Client: What surface does this minibinder cover on its target, dihydroneopterin aldolase?

Consultant: It lies across several strands, their neighboring loops and a short helix, where hydrophobic side chains sit among charged ones. All structures and outcomes here are computed, not measured.

Client: The target sequence is MDIVYIRGLMIETTIGIHDWEKKIRRPVILDIEMASDIARAAATDRIEEALDYNAVTKRLTQEVSANRFELVETLAERCAAILRDEHGVPWVRLSLNKPGAVGEGVDVGVVIERGTKPD

The starting binder is GRLERKLEEYEEKLEEVIEEIEDPEDAEFFRRLFESSYEFFREVIEGGDELDDEFLKELYNNPEETEEILDIYMNEMDSFLKFYRRYKRRRRRR

Modelled complex:
Amino acid sequence: MDIVYIRGLMIETTIGIHDWEKKIRRPVILDIEMASDIARAAATDRIEEALDYNAVTKRLTQEVSANRFELVETLAERCAAILRDEHGVPWVRLSLNKPGAVGEGVDVGVVIERGTKPD
Amino acid sequence: GRLERKLEEYEEKLEEVIEEIEDPEDAEFFRRLFESSYEFFREVIEGGDELDDEFLKELYNNPEETEEILDIYMNEMDSFLKFYRRYKRRRRRR
């Protein structure tokens, strides 16, 4: 299965359940793996045949930065839905990380997998 | 006081880090994050009688709680900066 990936996508958003967390913007980091037919894109060398990771990046940044979230789970599900429903990605693995959210040297986050891997 | 001095010292550190960032979009990302947090903490520390938000008034009257939150935030930002520097080293093209 071929993968197009985005790693280290930094987005500022409002995230958390505590009152102070609702008052400031904080960073989250996304790592995304998306199934894509790379051979088809390579056969024509045309952007129309490829997964447009620039468009994906802009759309996810817009969605996450314009909204407020209490749970990382909600944010991750929203992003996976956009990839599958709006960009036609048949399978996605998405990692969302909040560095240092529970103390020094500890990262917390979620990894979700959605859709069906192509054969 | 101590809390105001701590915030000012952190601002100076963040400004130095931002000036060293080569990518202007990344530098602007960090600037927006810093401005958001700085405005919040400054409002709490200096707001006094002009605060109309009940939570902000609670923090203004409880500097130890405010300092704990600032410490948590500073640790989060430091962790994020470490990630950023490590990530940029791996992605650098030559």

I'll call the best design so far the template, and list binder residues with their target partners. What about p.Ser36Arg with p.Glu76Ser? Ser36 hydrogen-bonds to the Arg25 backbone, while Glu76 forms a salt bridge with Arg26 and touches Ala101.

Consultant: That variant comes out far behind in the prediction. Arg36 pairs with the target's Glu12 but sits near the like-charged Arg25, and Ser76 hydrogen-bonds to the Pro99 backbone. Repulsion and the lost Arg26 bridge may outweigh the new bonds.

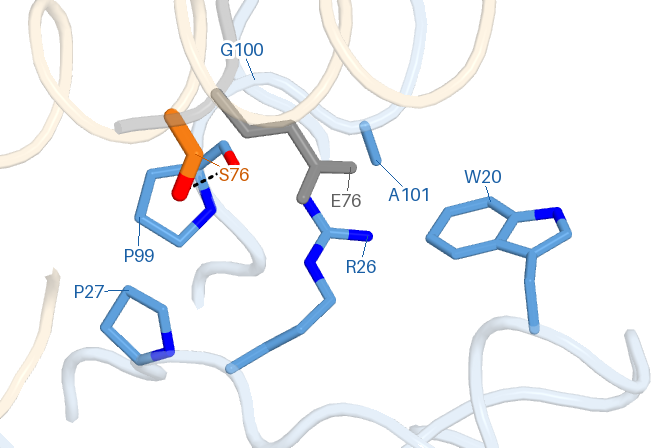
The p.Glu76Ser edit near the target's Arg26 and Pro99, with the old side chain gray, the new one orange and target residues blue. Only one of the repeated predictions is pictured each time, with dashes for its possible hydrogen bonds; some don't hold up in repeat predictions, and the text doesn't count them.

Client: And p.Phe80Leu with p.Tyr84Trp? In helix 4, Phe80 rests against Met10, Pro27, Ile29 and Pro99, and Tyr84 against Met10.

Consultant: The prediction is essentially level, so the template stays. Leu80 keeps its partners except Pro99, Trp84 still meets Met10, and the binder's Phe83 gains Gly8 and Met10. This greasy patch seems to tolerate some reshuffling of hydrophobic bulk.

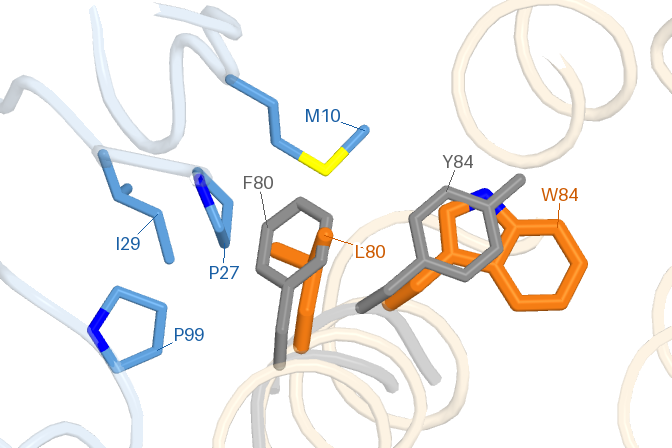
Edits p.Phe80Leu and p.Tyr84Trp beside the target's Met10, Pro27, Ile29 and Pro99.

Client: How about p.Phe29Asn and p.Phe55Tyr? Phe29, in helix 2, covers Met10, Ile11, Glu12 and Pro27. Phe55, in helix 3, meets Asp19 and Trp20.

Consultant: Together they are expected to hurt. Tyr55 keeps both partners and adds Lys23, but Asn29 makes no lasting contact, and the binder's Arg32 loses its salt bridge to Glu12. Replacing the broad ring at 29 with a small amide is the likelier cost.

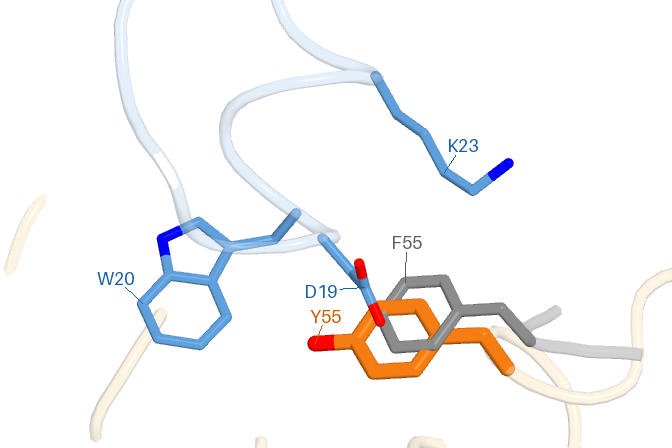
Edit p.Phe55Tyr with the target's Asp19, Trp20 and Lys23.

Client: What of p.Leu33Gln, p.Phe55Leu and p.Tyr84His? Leu33 lies against Glu12, Arg26 and Pro27, Phe55 against Asp19 and Trp20, and Tyr84 against Met10.

Consultant: The calculation strongly disfavors them. It cannot place the binder reliably, so there are no new contacts to read. A polar glutamine may suit Leu33's packing role poorly, but the edits cannot be separated.

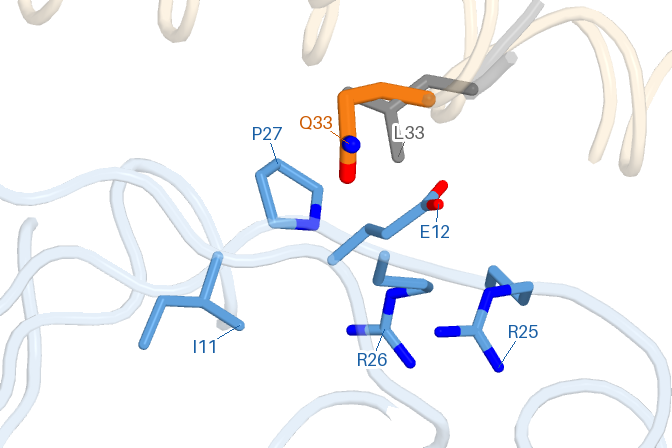
Edit p.Leu33Gln, laid onto the template's pose, near the target's Glu12, Arg26 and Pro27.

Client: Take p.Phe40Glu with p.Ile69Met. Phe40 leans on Lys23 and Ile24, and Ile69 on Trp20.

Consultant: This is a much poorer predicted binder. The pose shifts, Glu40 finds no steady partner, and Met69 only grazes Lys23. The binder's Arg32 and Asp53 also lose their salt bridges. Hydrophobic cover around the target's Trp20 and Ile24 probably helps hold the binder in place.

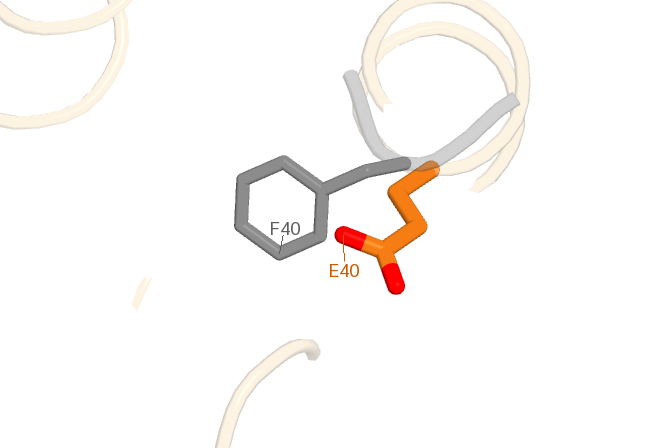
Edit p.Phe40Glu, with the template laid onto the variant's pose and no target residue near enough to draw.

Client: And p.Leu33His with p.Tyr73Gln? Leu33 touches Glu12, Arg26 and Pro27, while Tyr73 touches Ile24.

Consultant: They are predicted to weaken binding greatly, and no dependable pose emerges. Both put more polar side chains where the template packs against the target, which may make burial costlier.

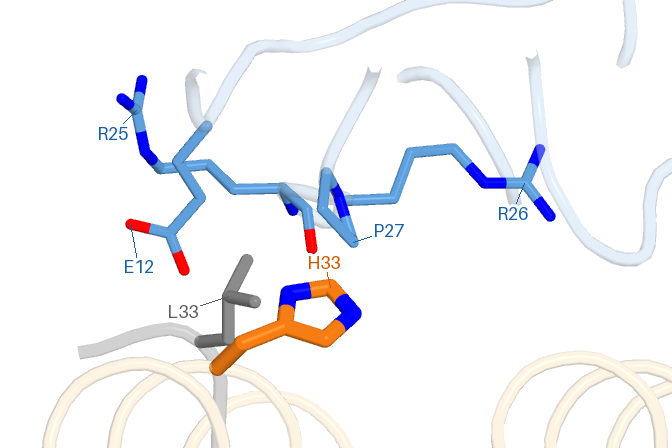
Edit p.Leu33His among the target's Glu12, Arg25, Arg26 and Pro27.

Client: What happens with p.Ile69Met and p.Glu76Asp? Ile69 contacts Trp20, and Glu76 bridges to Arg26 and meets Ala101.

Consultant: The variant falls far behind in the prediction, with its placement uncertain. Aspartate keeps the charge but may be too short to reach Arg26, and flexible methionine may fit Trp20 less well than branched isoleucine. Either could be responsible.

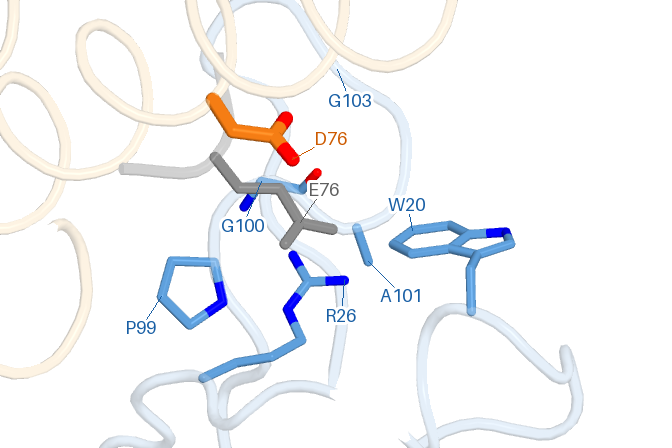
Edit p.Glu76Asp near the target's Arg26, Pro99 and Ala101.

Client: Consider p.Leu33Phe, p.Asp53Gly and p.Tyr84Phe. Leu33 sits by Glu12, Arg26 and Pro27, the loop residue Asp53 pairs with Lys23, and Tyr84 meets Met10.

Consultant: These are expected to hurt badly, and the binder has no trustworthy position. A ring might crowd position 33, and glycine gives up the salt bridge while loosening the loop. Without contacts, both remain guesses.

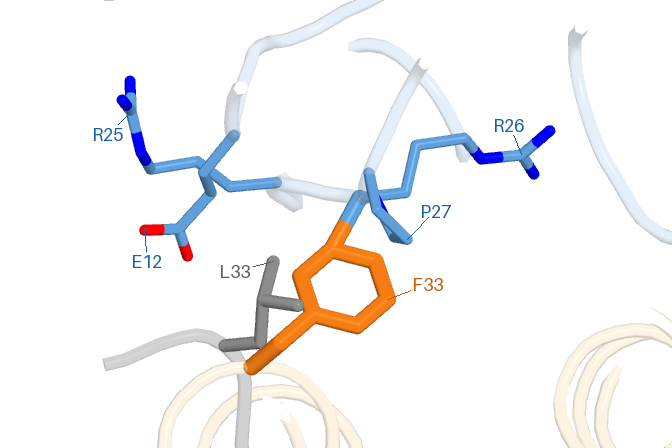
Edit p.Leu33Phe beside the target's Glu12, Arg26 and Pro27.

Client: How do p.Phe55Leu and p.Phe83Glu fare? Phe55 touches Asp19 and Trp20, and Phe83 touches Ile29.

Consultant: The calculation disfavors the pair. Leu55 trades Trp20 for Lys23, Glu83 stays against Ile29, and the binder's Phe29 slips off Ile11 and Pro27. Pressing a carboxylate against a hydrophobic side chain is a plausible penalty, since it sheds water without gaining a polar partner.

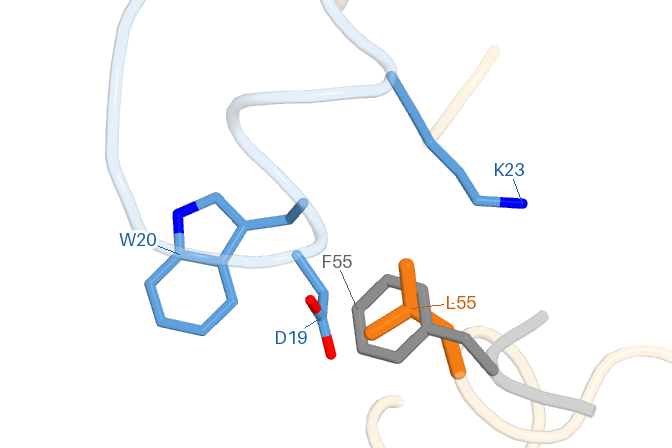
Edit p.Phe55Leu with the target's Asp19, Trp20 and Lys23.

Client: What about p.Asp26Asn, p.Phe29Asn and p.Leu33Asn, all in helix 2? Asp26 meets Met10; Phe29 spans Met10, Ile11, Glu12 and Pro27; Leu33 meets Glu12, Arg26 and Pro27.

Consultant: That gives a far poorer predicted binder, with no reliable docking. The edits strip much of the hydrophobic face from that stretch, and asparagine is a weak helix former, so both packing and helix stability may suffer.

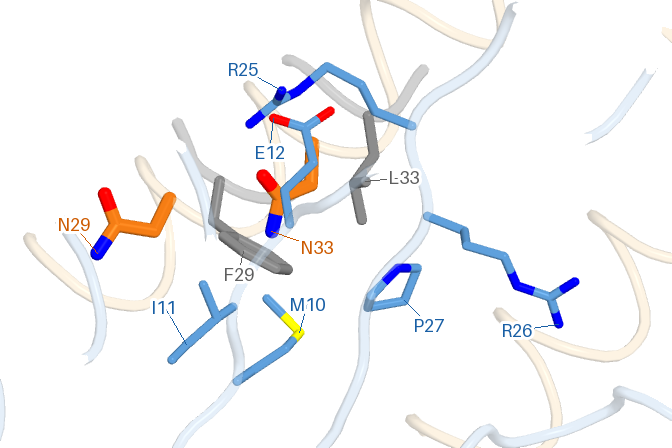
Edits p.Leu33Asn and p.Phe29Asn facing the target's Met10, Ile11, Glu12 and Pro27.

Client: And p.Glu76Ser, p.Tyr87Ile and p.Arg91Val? Glu76 bridges to Arg26 and touches Ala101. Tyr87 hydrogen-bonds to the Arg7 backbone and rests on Gly8. Arg91 has no regular partner.

Consultant: The prediction puts this variant far behind. Ser76 merely brushes Arg26, Pro99 and Gly100, Ile87 meets Arg7 and Gly8 without the hydrogen bond, and Val91 stays unengaged. The binder's Phe29 also loses most of its partners. Removing those polar anchors may let the helices slide.

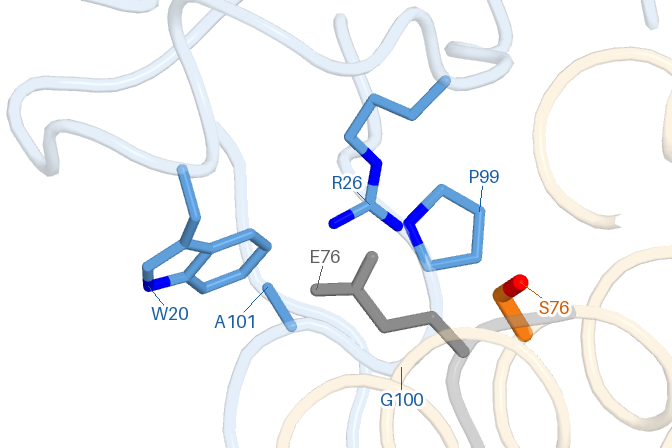
Edit p.Glu76Ser near the target's Arg26, Pro99 and Gly100.

Client: Take p.Leu33Val, p.Ser37Gln and p.Tyr73Leu. Leu33 touches Glu12, Arg26 and Pro27, Ser37 hardly reaches Ile24, and Tyr73 rests on Ile24.

Consultant: This variant comes out ahead in the prediction and becomes the template. Val33 keeps Glu12 and Arg26, while the binder's Phe34 picks up Pro27. The longer Gln37 lies against Ile24 and hydrogen-bonds to the Arg25 backbone, and Leu73 touches both Trp20 and Ile24. Fuller packing around Ile24 may explain the gain, though no edit can take sole credit.

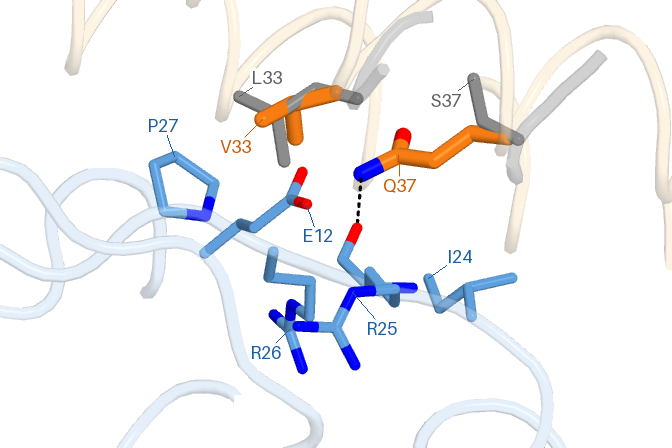
Edits p.Leu33Val and p.Ser37Gln by the target's Glu12, Ile24, Arg25 and Arg26.

Client: From there, what about p.Gln37Trp, p.Asp53Arg and p.Tyr87Thr? Gln37 engages Ile24 and the Arg25 backbone, Asp53 pairs with Lys23, and Tyr87 holds the Arg7 backbone and covers Gly8.

Consultant: They are predicted to weaken binding sharply. Trp37 keeps the hydrogen bond and adds Arg26 and Pro27, but the binder's Val33 and Phe34 lose those same partners. Arg53 and Thr87 make no stable contact. Reversing the charge facing Lys23 and shortening residue 87 probably release both ends of the interface.

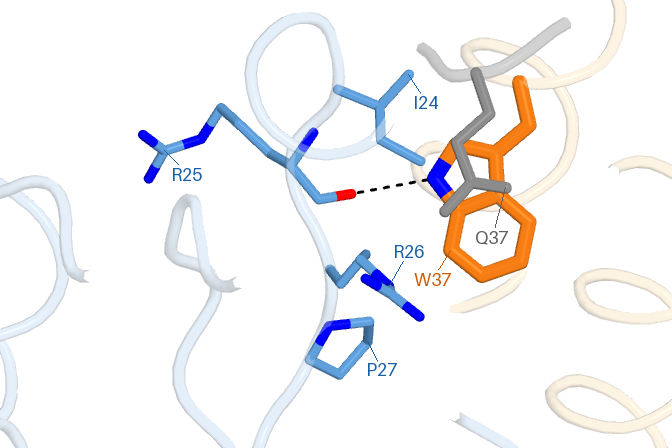
Edit p.Gln37Trp with the target's Ile24, Arg25, Arg26 and Pro27.

Client: And p.Phe34Tyr with p.Phe83Trp? In this template, Phe34 touches Pro27, and Phe83 touches Ile29, Asn97, Pro99 and Asp107.

Consultant: The result is a better predicted binder, and both edits carry into the template. Tyr34 stays on Pro27, while Trp83 lies over Gly8, Met10 and Ile29. Glycine has no side chain, so it may leave room for the broad indole to settle against the strands. That could outweigh the lost salt bridge from the binder's Arg86 to Asp107, although Tyr34 may also contribute.

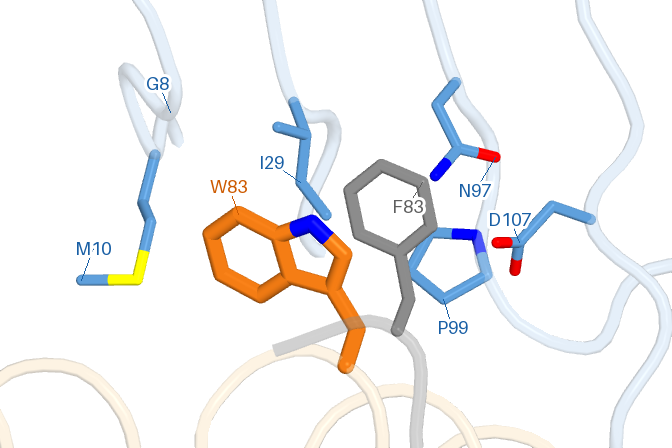
Edit p.Phe83Trp among the target's Gly8, Met10, Ile29 and Pro99.

Client: How about p.Phe29Ile, p.Phe40Thr and p.Phe55Leu? Phe29 covers Met10, Ile11, Glu12 and Pro27; Phe40 covers Lys23 and Ile24; Phe55 covers Asp19, Trp20 and Lys23.

Consultant: The calculation disfavors them heavily. Ile29 of the binder retains only Met10, Thr40 scarcely reaches its partners, and Leu55 loses Trp20. The smaller side chains probably leave gaps where the rings lay.

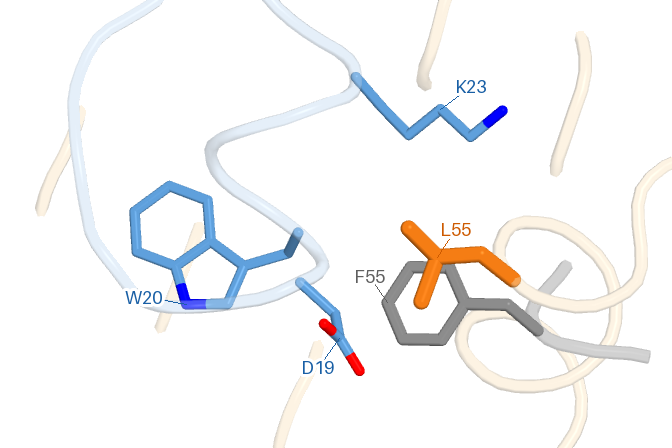
Edit p.Phe55Leu beside the target's Asp19, Trp20 and Lys23.

Client: What about p.Phe55Leu with p.Lys82Arg? Phe55 meets Asp19, Trp20 and Lys23, and Lys82 has no consistent partner.

Consultant: Predicted binding is about unchanged, so the template stands. Leu55 again loses Trp20, and Arg82 stays out of contact. Leucine therefore seems tolerable at 55, suggesting that the earlier setbacks involving it owe more to the accompanying edits.

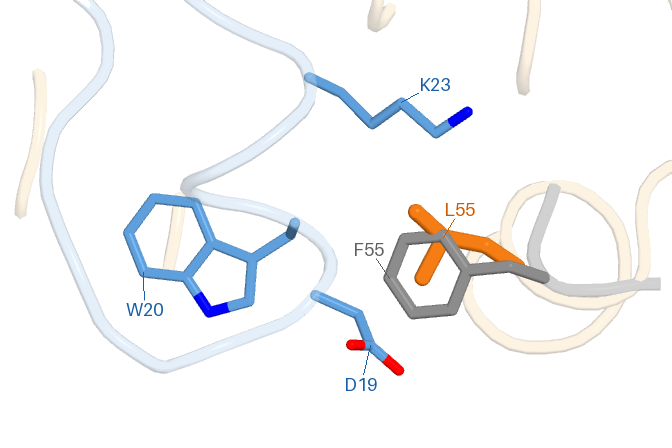
Edit p.Phe55Leu near the target's Asp19, Trp20 and Lys23.

Client: Which design is best overall?

Consultant: The one carrying p.Leu33Val, p.Phe34Tyr, p.Ser37Gln, p.Tyr73Leu and p.Phe83Trp. It is a far better predicted binder than the start, with a confidently modelled interface.

Its sequence is GRLERKLEEYEEKLEEVIEEIEDPEDAEFFRRVYESQYEFFREVIEGGDELDDEFLKELYNNPEETEEILDILMNEMDSFLKWYRRYKRRRRRR

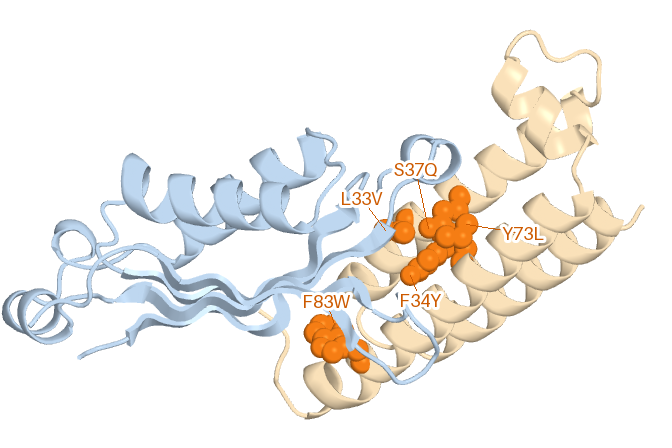
The whole final complex, with the target pale blue, the binder pale orange and side chains that differ from the start as orange spheres.

Client: So what does this target want from a binder?

Consultant: The predictions favor hydrophobic cover on two patches. Over the target's Gly8, Met10, Pro27 and Ile29, the binder does well with aromatics at 29, 34 and 83 and a sizable hydrophobic residue at 80, with compact valine nearby at 33. Around the target's Trp20 and Ile24, the favored set is Phe40, Ile69 and Leu73, with phenylalanine or leucine at 55.

Polar anchors frame that packing. The binder's Arg32, Asp53 and Glu76 pair with the target's Glu12, Lys23 and Arg26, while Gln37 and Tyr87 reach the backbone at Arg25 and Arg7.

Because the edits come in groups, the warnings are inferences. The predictions argue against shrinking the rings at 29 and 40, putting polar or aromatic residues at 33, burying an acid at 83, shortening 76 or 87, and placing positive charge opposite the target's Lys23 or Arg25.